A tryptophan in a loop marks one side of the binding site on this target, a DUF7572 domain-containing protein from unclassified Caudoviricetes. Beside it, strands present a patch of aromatic and aliphatic side chains, bordered by loops that carry charges. The binder is a nanobody of 123 residues. All structures and binding effects described here are computed, not measured.

Target: MTIDIAPQARTKIATLVKRDLDGFRGEAHLYHVTDGVHEGYVVVSGVVAFDTGPETYIFPADEHGNVVSWGELAGSFKGDIDHERALRDAGFTISLGELRAA

Starting nanobody: QVKLEESGGGSVQAGGSLRLSCAASGHTEIRLFMGWFRQVPGKEREGVARISRIGGRTWYADSVRDRFTISQDNAKNTVYLQMNSLKLEDTAIYYCTLFILIYTGKYEFEYVWGQGTQVTVSS

The two are predicted to dock like this:
């Protein structure tokens, strides 16, 4: 799976799959992601960094929330834990998903 | 197991410069950023500067902005802190740090710390 984080014309969509993954300490959520050509998953994880406070990171993952690539970091170096904002800052549009459609 | 080795500390007169280096060795974790904290005995440890491994984004404490420059050599897994226009208040033990994501049954964020190097600024 390859998620293109470079500026491109393709629309990138993230859809929440599962909140609060058991496999992570802290606030980690699993999203399905696509850019219309590639599909895959990411885990978006919030953490309170010792010096700079709250931050949010994005990791490529499999459908079970296991991190599958350690070479690419798309997380936000910002003062908040905000999973959707981290995805928007990475260029994703957040899809409503089935829970909101109900 | 990741290990950090700092070098470059020492004594300098106010207005002088020093360059700290820190090399990380080991593998098996995601390295999010490297950086420097400092501690004056009897006070809390404070962040000085950090640089993200991917993208090279930097952060500086206000007290050192425009005087200190952090940089990295990713091929050597090494971070550098160029400290210019040093002041008496910069006297401290400087700790290299690496912020990582590690798996121990769950994914966890962790700081790895160096042993520290003394920087002493005199008038």
């Amino acid at each position: 799976m390859t998620i293109d984080i470079a500026p491109q014309a393709r629309t990138k969509i993230a859809t929440l799959v599962k909140r609060d993954l058991d496999g992570f300490r802290g606030e980690a959520h699993l999203y399905h992601v696509t850019d219309g050509v590639h599909e895959g998953y990411v885990v978006v994880s919030g953490v309170v960094a010792f010096d700079t406070g709250p931050e949010t990171y994005i990791f490529p993952a499999d459908e079970h929330g296991n991190v599958v690539s350690w070479g690419e970091l798309a997380g936000s170096f910002k003062g908040d834990i905000d999973h959707e904002r981290a995805l928007r800052d990475a260029g994703f549009t957040i899809s409503l998903g089935e829970l909101r459609a109900a | 197991q990741v290990k950090l080795e700092e070098s470059g500390g020492g004594s300098v007169q106010a207005g002088g410069s020093l360059r700290l280096s820190c090399a990380a060795s080991g593998h098996t974790e995601i390295r999010l950023f490297m950086g420097w904290f400092r501690q004056v005995p009897g006070k809390e440890r404070e962040g000085v500067a950090r640089i993200s491994r991917i993208g090279g984004r930097t952060w500086y404490a206000d007290s050192v902005r425009d005087r200190f420059t952090i940089s990295q050599d990713n091929a050597k897994n090494t971070v550098y802190l160029q400290m210019n226009s040093l002041k008496l208040e910069d006297t401290a033990i400087y700790y290299c740090t690496l912020f990582i994501l590690i798996y121990t049954g769950k994914y966890e964020f962790e700081y790895v710390w160096g042993q520290g190097t003394q920087v002493t600024v005199s008038s």

Numbering is sequential along each chain, with no antibody scheme. At the start, the nanobody's CDR3 covers target V47, Y57 and F59 and reaches the loops at G23–R25 and F50. CDR1 lies against target F59 and W70, and CDR2 meets target T52. Each step edits the template, the best design so far.

## Step 1: Positions 31 and 106

With R31→I in CDR1 and K106→L in CDR3, predicted affinity falls, and the template is unchanged. Binder R31 has no stable contact, while K106 rests against target G23 and R25 and hydrogen-bonds to the D22 backbone. Leucine cannot make that bond, which may matter, but the variant cannot be placed reliably, so its contacts are unknown.

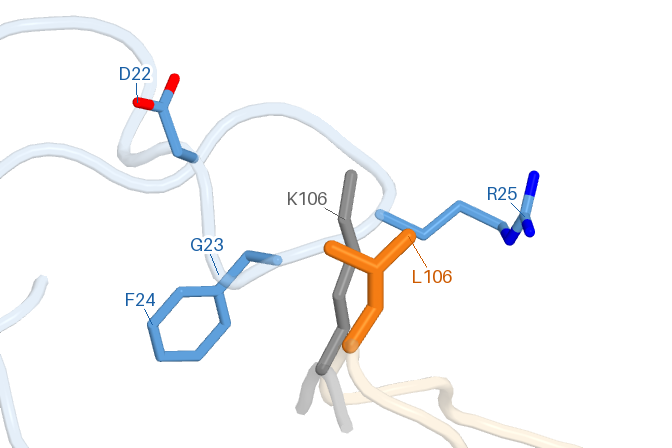
K106→L beside target D22, G23, F24 and R25, with the old side chain gray, the new one orange and target residues blue. These views use one predicted model apiece and draw its polar contacts as dashes; only those that persist from model to model count as bonds in the text.

## Step 2: Positions 33 and 101

F33→S in CDR1 with L101→F in CDR3 comes out far ahead in the prediction, and both edits enter the template. Binder F33 only grazes target E55 and Y57, and serine makes no lasting contact. At 101, phenylalanine keeps leucine's contact with target F59 and adds F24. A larger ring plausibly suits this aromatic patch, though the pair does not separate the two effects. Meanwhile, binder K106 loses its bond to target D22, and framework W113 leaves target F50.

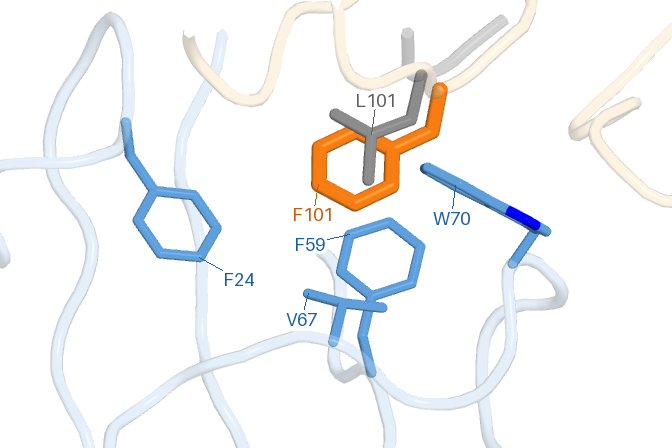
L101→F among target F24, F59, V67 and W70.

## Step 3: Positions 29 and 103

E29→R in CDR1 with Y103→S in CDR3 is predicted to be severely damaging and is discarded. Neither original residue touches the target steadily, and the variant has no dependable placement. The contacts do not explain this loss.

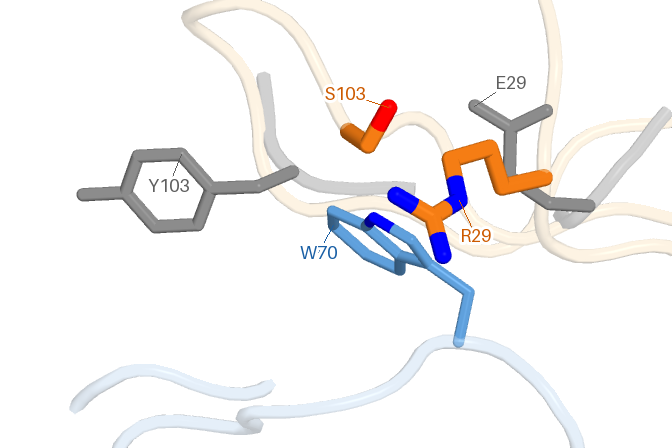
E29→R and Y103→S, overlaid on the template's pose, with target W70.

## Step 4: Positions 31 and 106 again

R31→I and K106→L are applied to the current template, and predicted affinity rises. Both are kept. Binder position 31 still has no stable partner, while L106 retains lysine's contacts with target G23 and R25 and adds F24. The lysine's bond to target D22 is already gone, so replacing it may cost less than in step 1. The same edits can act differently in different backgrounds.

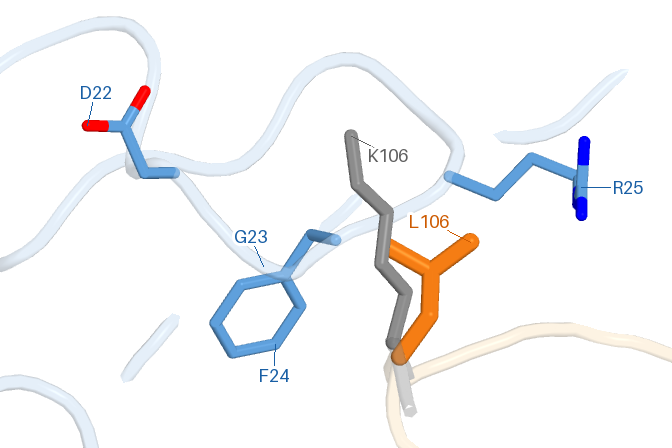
K106→L beside the target loop from D22 to R25.

## Step 5: Position 30

I30→N in CDR1 is predicted to be advantageous and joins the template. Isoleucine touches target F59, W70 and G71, whereas asparagine touches only W70. Elsewhere, binder S52 gains a hydrogen bond to target K78, and binder F99 and Y111 gain contact with target Y57 and D51, respectively. Some contacts with target F24, S45 and E72 are lost. The benefit may come from the interface resettling around a more polar residue.

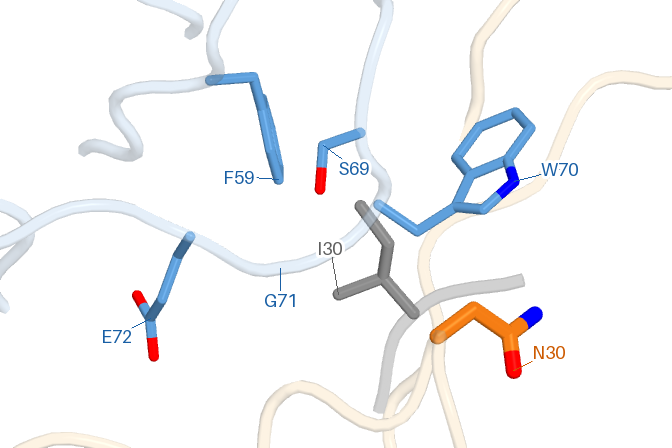
I30→N near target F59, W70 and G71.

## Step 6: Position 106

The reversal L106→K leaves predicted affinity about level, so the template keeps leucine. Either side chain touches only target G23. Leucine therefore seems dispensable here, a reason not to credit it alone for step 4.

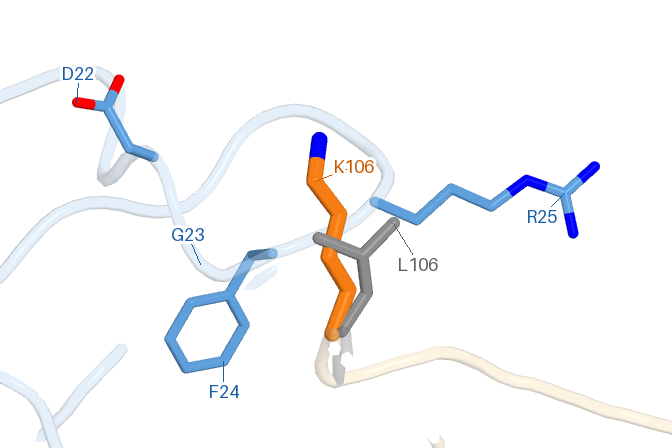
L106→K beside target D22, G23, F24 and R25.

## Step 7: Positions 32 and 59

L32→R in CDR1 with W59→H in CDR2 comes out behind in the prediction and is dropped. Binder L32 lies on target Y57 and F59. Arginine gives up F59 but bonds to the target's W70 backbone and forms a salt bridge with E72. Histidine keeps tryptophan's contact with target T52 but loses D51. The new polar links may not repay the lost packing.

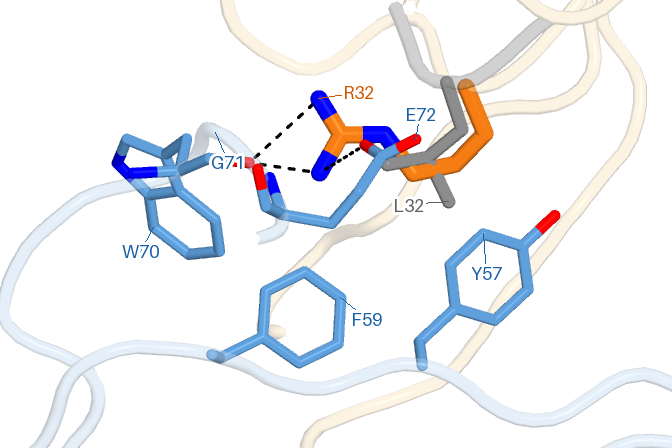
L32→R with target Y57, F59, W70 and E72.

## Step 8: Positions 50 and 52

After R50→V and S52→D in CDR2, predicted affinity falls steeply, and the template stands. Binder R50 touches target T52 and forms a salt bridge with D51, while binder S52 bonds to target K78. No reliable complex emerges for the variant. Removing a positive charge and adding a negative one near the acidic D51 loop is a plausible cause.

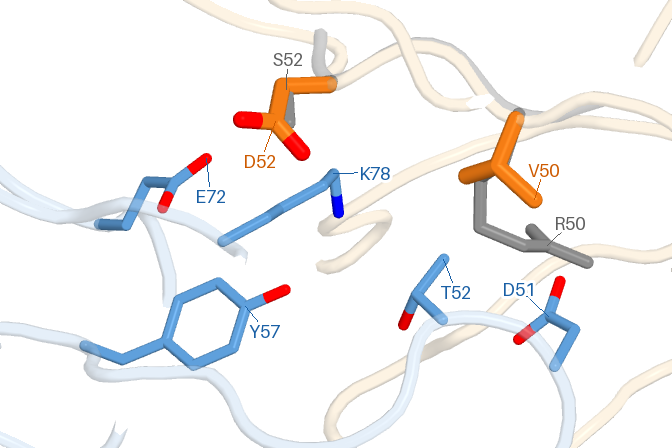
R50→V and S52→D, overlaid on the template's pose, with target D51, T52 and K78.

## Step 9: Positions 108 and 111

E108→S and Y111→L in CDR3 come out far behind in the prediction, and neither is kept. Binder E108 pairs with target R25. Binder Y111 lies against target F50 and D51, hydrogen-bonding to both backbones and the D51 side chain. The variant's placement is uncertain, but serine lacks the charge and leucine the ring and hydroxyl, so either could contribute.

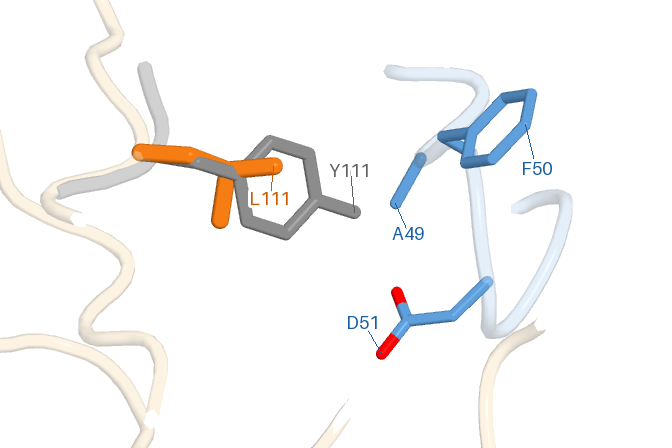
Y111→L, overlaid on the template's pose, with target A49, F50 and D51.

## Step 10: Positions 106 and 111

L106→Y with Y111→R is predicted to be highly damaging and is set aside. The variant's contacts cannot be assigned with confidence. Binder L106 touches only target G23, whereas Y111 grips the target's F50–D51 loop. Together with step 9, this points toward the loss of Y111, without isolating it.

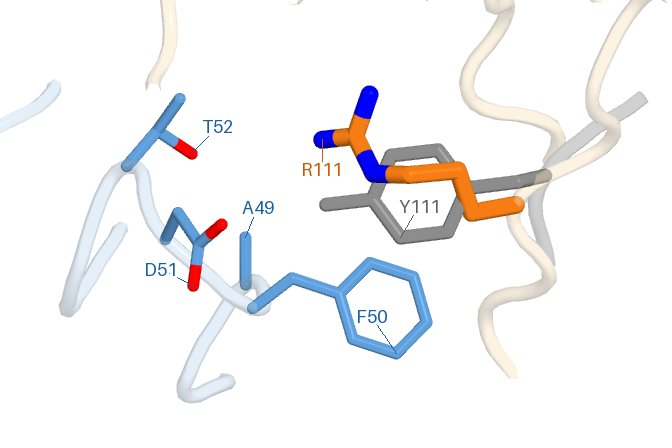
Y111→R beside target A49, F50, D51 and T52.

## Step 11: Positions 54 and 106

I54→V in CDR2 and L106→Q in CDR3 are predicted to be tolerated, without displacing the template. Valine preserves the contact with target E72, and glutamine the one with target G23. Glycine offers only backbone, which may explain why quite different side chains serve beside it.

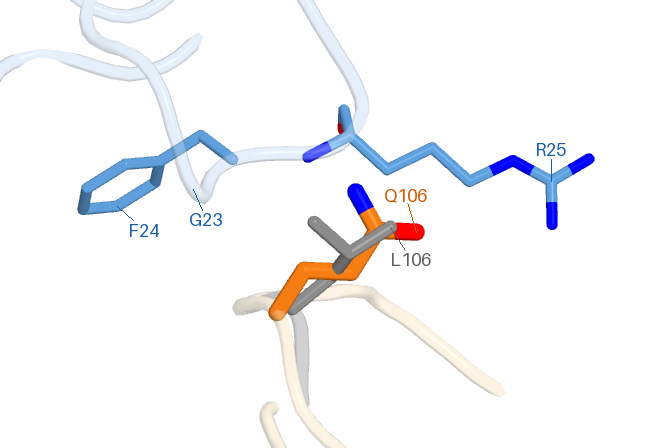
L106→Q beside target G23, F24 and R25.

## Step 12: Position 101

Predicted affinity falls with F101→V, so phenylalanine stays. Its ring spans target F59, V67 and W70, while valine reaches only W70. Binder F109 also loses target Y57 and F59, and binder F99 loses Y57, although new contacts form with target F24 and S76. This single edit suggests that the large ring both fills space and supports its CDR3 neighbors.

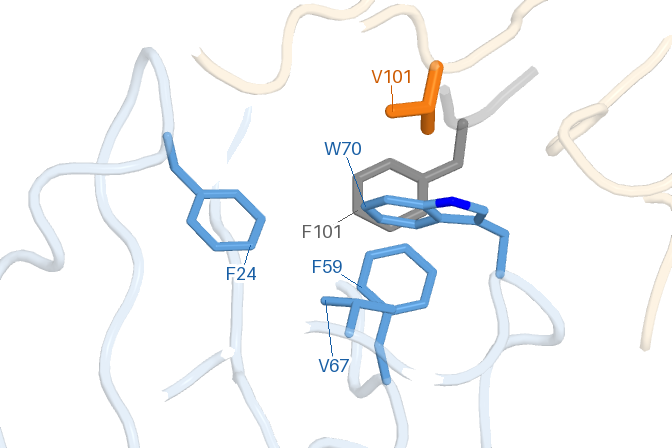
F101→V among target F24, F59, V67 and W70.

## Step 13: Positions 33 and 57

S33→R in CDR1 with R57→P in CDR2 is predicted to be damaging and is not adopted. Binder S33 merely brushes target K78. Arginine forms salt bridges with target D51 and E55 and hydrogen bonds with T52 and Y57, but sits close to the positive K78. Proline loses binder R57's backbone partner, target S76, and its contact with F77. Binder R50 and W59 also lose packing against the target's D51 loop. Repulsion or a disturbed CDR2 may outweigh the new bonds.

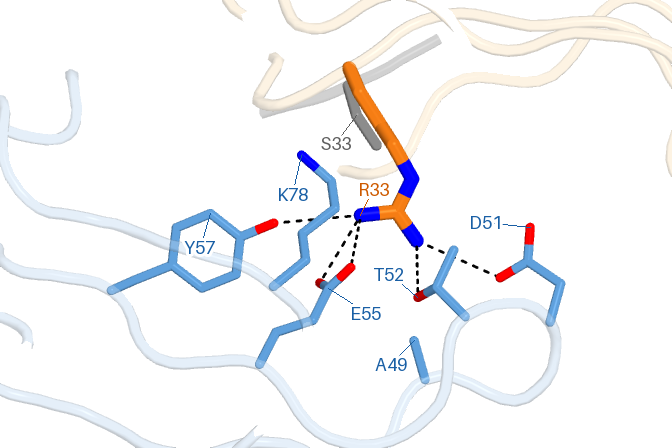
S33→R among target D51, T52, E55, Y57 and K78.

## Step 14: Positions 32 and 52

L32→R with S52→T comes out far behind in the prediction, leaving the template as it is. Arginine again bonds to target W70 and E72, this time retaining both Y57 and F59. Threonine touches target K78 without serine's hydrogen bond, and binder F99 loses target Y57. Placing a charge against the aromatic patch may be costly, but these modest changes hardly explain so large a loss.

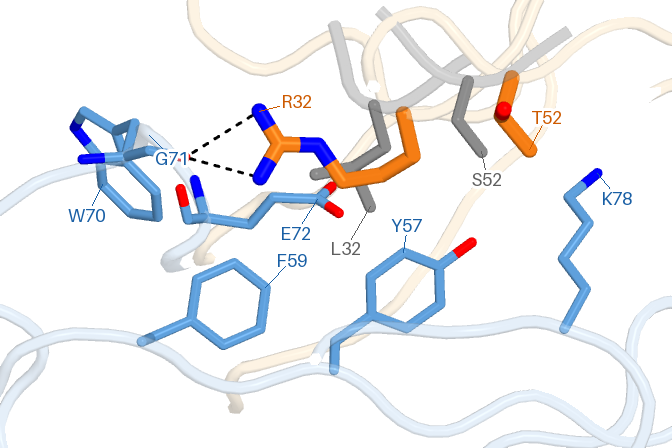
L32→R and S52→T with target Y57, F59, W70, E72 and K78.

## Step 15: Positions 30 and 52

With N30→Y and S52→Q, predicted affinity holds about steady, and so does the template. Tyrosine, like asparagine, touches target W70. Glutamine keeps the bond to target K78 and reaches further to bond with Y57 and E72, while binder F101 regains target F24. The added hydrogen bonds may simply replace bonds to water.

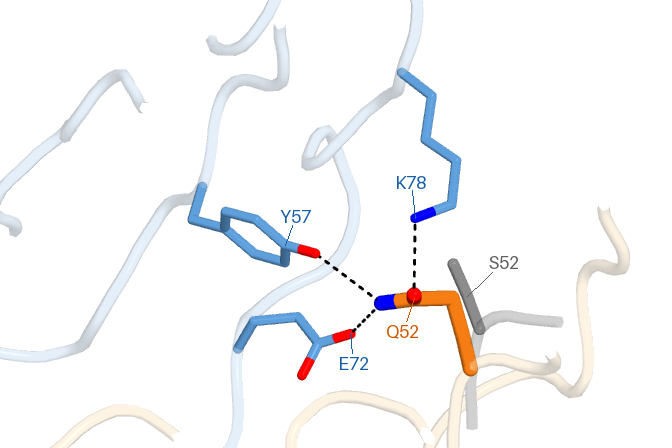
S52→Q with target Y57, E72 and K78.

## Step 16: Position 99

F99→W in CDR3 comes out about even in the prediction and is not carried forward. Both rings cover target V47 and A49, but tryptophan trades contact with Y57 for a hydrogen bond to E55. Binder S52 loses its bond to target K78, and binder Y111 its packing against target D51. Gains and losses appear to cancel.

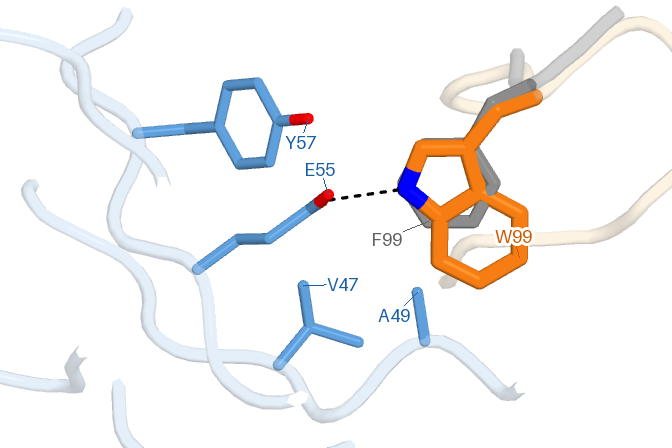
F99→W with target V47, A49, E55 and Y57.

## Step 17: Positions 32 and 107

Predicted affinity falls sharply when L32→R accompanies Y107→P in CDR3, and both are discarded. Binder Y107 pairs backbone to backbone with target G23 and R25, nestles against F24, V67 and W70, and bonds to the V67 backbone. The variant finds no trustworthy placement. Proline lacks both the aromatic ring and a backbone NH, so it probably breaks this pairing, though L32→R may share the blame.

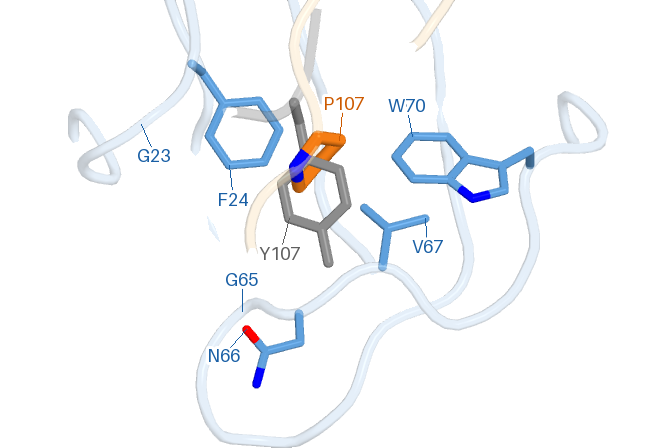
Y107→P with target G23, F24, V67 and W70.

## Step 18: Position 54

On its own, I54→V is predicted to be tolerated, and the template keeps isoleucine. Both touch target E72, so the extra methyl group seems to add little, consistent with step 11.

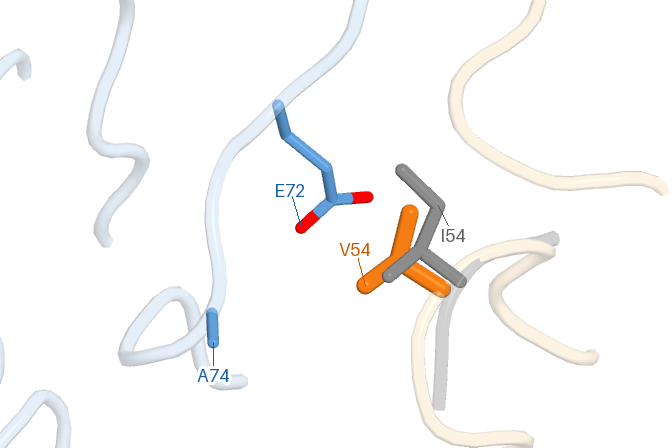
I54→V beside target E72 and A74.

## Step 19: Positions 52 and 57

S52→H and R57→V in CDR2 leave predicted affinity about the same, and neither is adopted. Histidine touches target K78 but hydrogen-bonds to E55 instead. Valine gives up target S76 and F77. Unless histidine compensates, those contacts are dispensable, and their loss alone is unlikely to explain step 13.

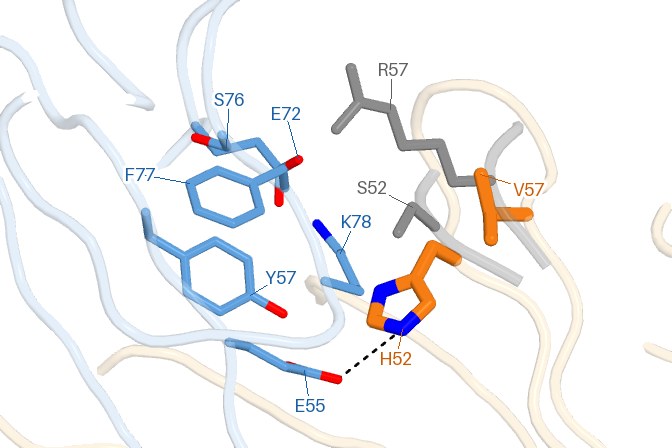
S52→H and R57→V with target E55, S76, F77 and K78.

## What the target wants

The best design is the template from step 5, carrying I30→N, R31→I, F33→S, L101→F and K106→L. It comes out far ahead of the start in the prediction, with a confidently modelled interface.

Final nanobody: QVKLEESGGGSVQAGGSLRLSCAASGHTENILSMGWFRQVPGKEREGVARISRIGGRTWYADSVRDRFTISQDNAKNTVYLQMNSLKLEDTAIYYCTLFIFIYTGLYEFEYVWGQGTQVTVSS

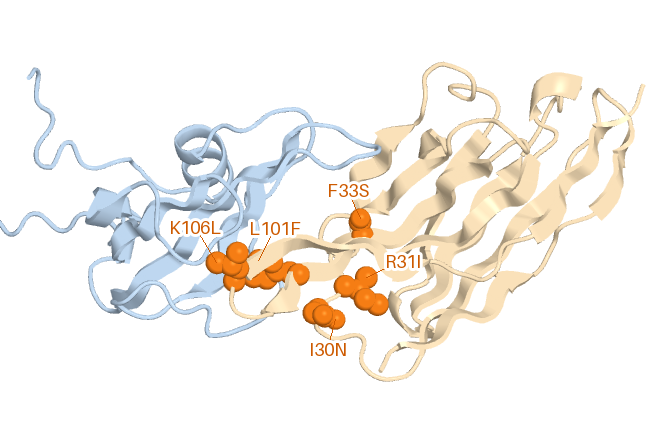
The final complex, with the target pale blue, the binder pale orange and side chains that differ from the start as orange spheres.

The predictions favor an aromatic CDR3. Binder F99, F101 and F109 cover the target's hydrophobic patch from V47 to W70, with phenylalanine preferred over valine at 101 and tryptophan acceptable at 99. Binder Y107 and Y111 hold the flanking loops through rings and hydrogen bonds. Around them, the favored design keeps a nonpolar L32 and pairs binder R50 with target D51 and binder E108 with target R25. The evidence for these flanking and outer positions comes from paired edits.

Binder positions 54 and 106 allow some variety, and 52 accepts glutamine or histidine in the pairs tried. At 30, the predictions prefer asparagine to isoleucine. They disfavor combinations that remove the anchoring tyrosines or salt bridges, introduce proline at 57 or 107, or put arginine at 32 or 33, even where it makes new bonds.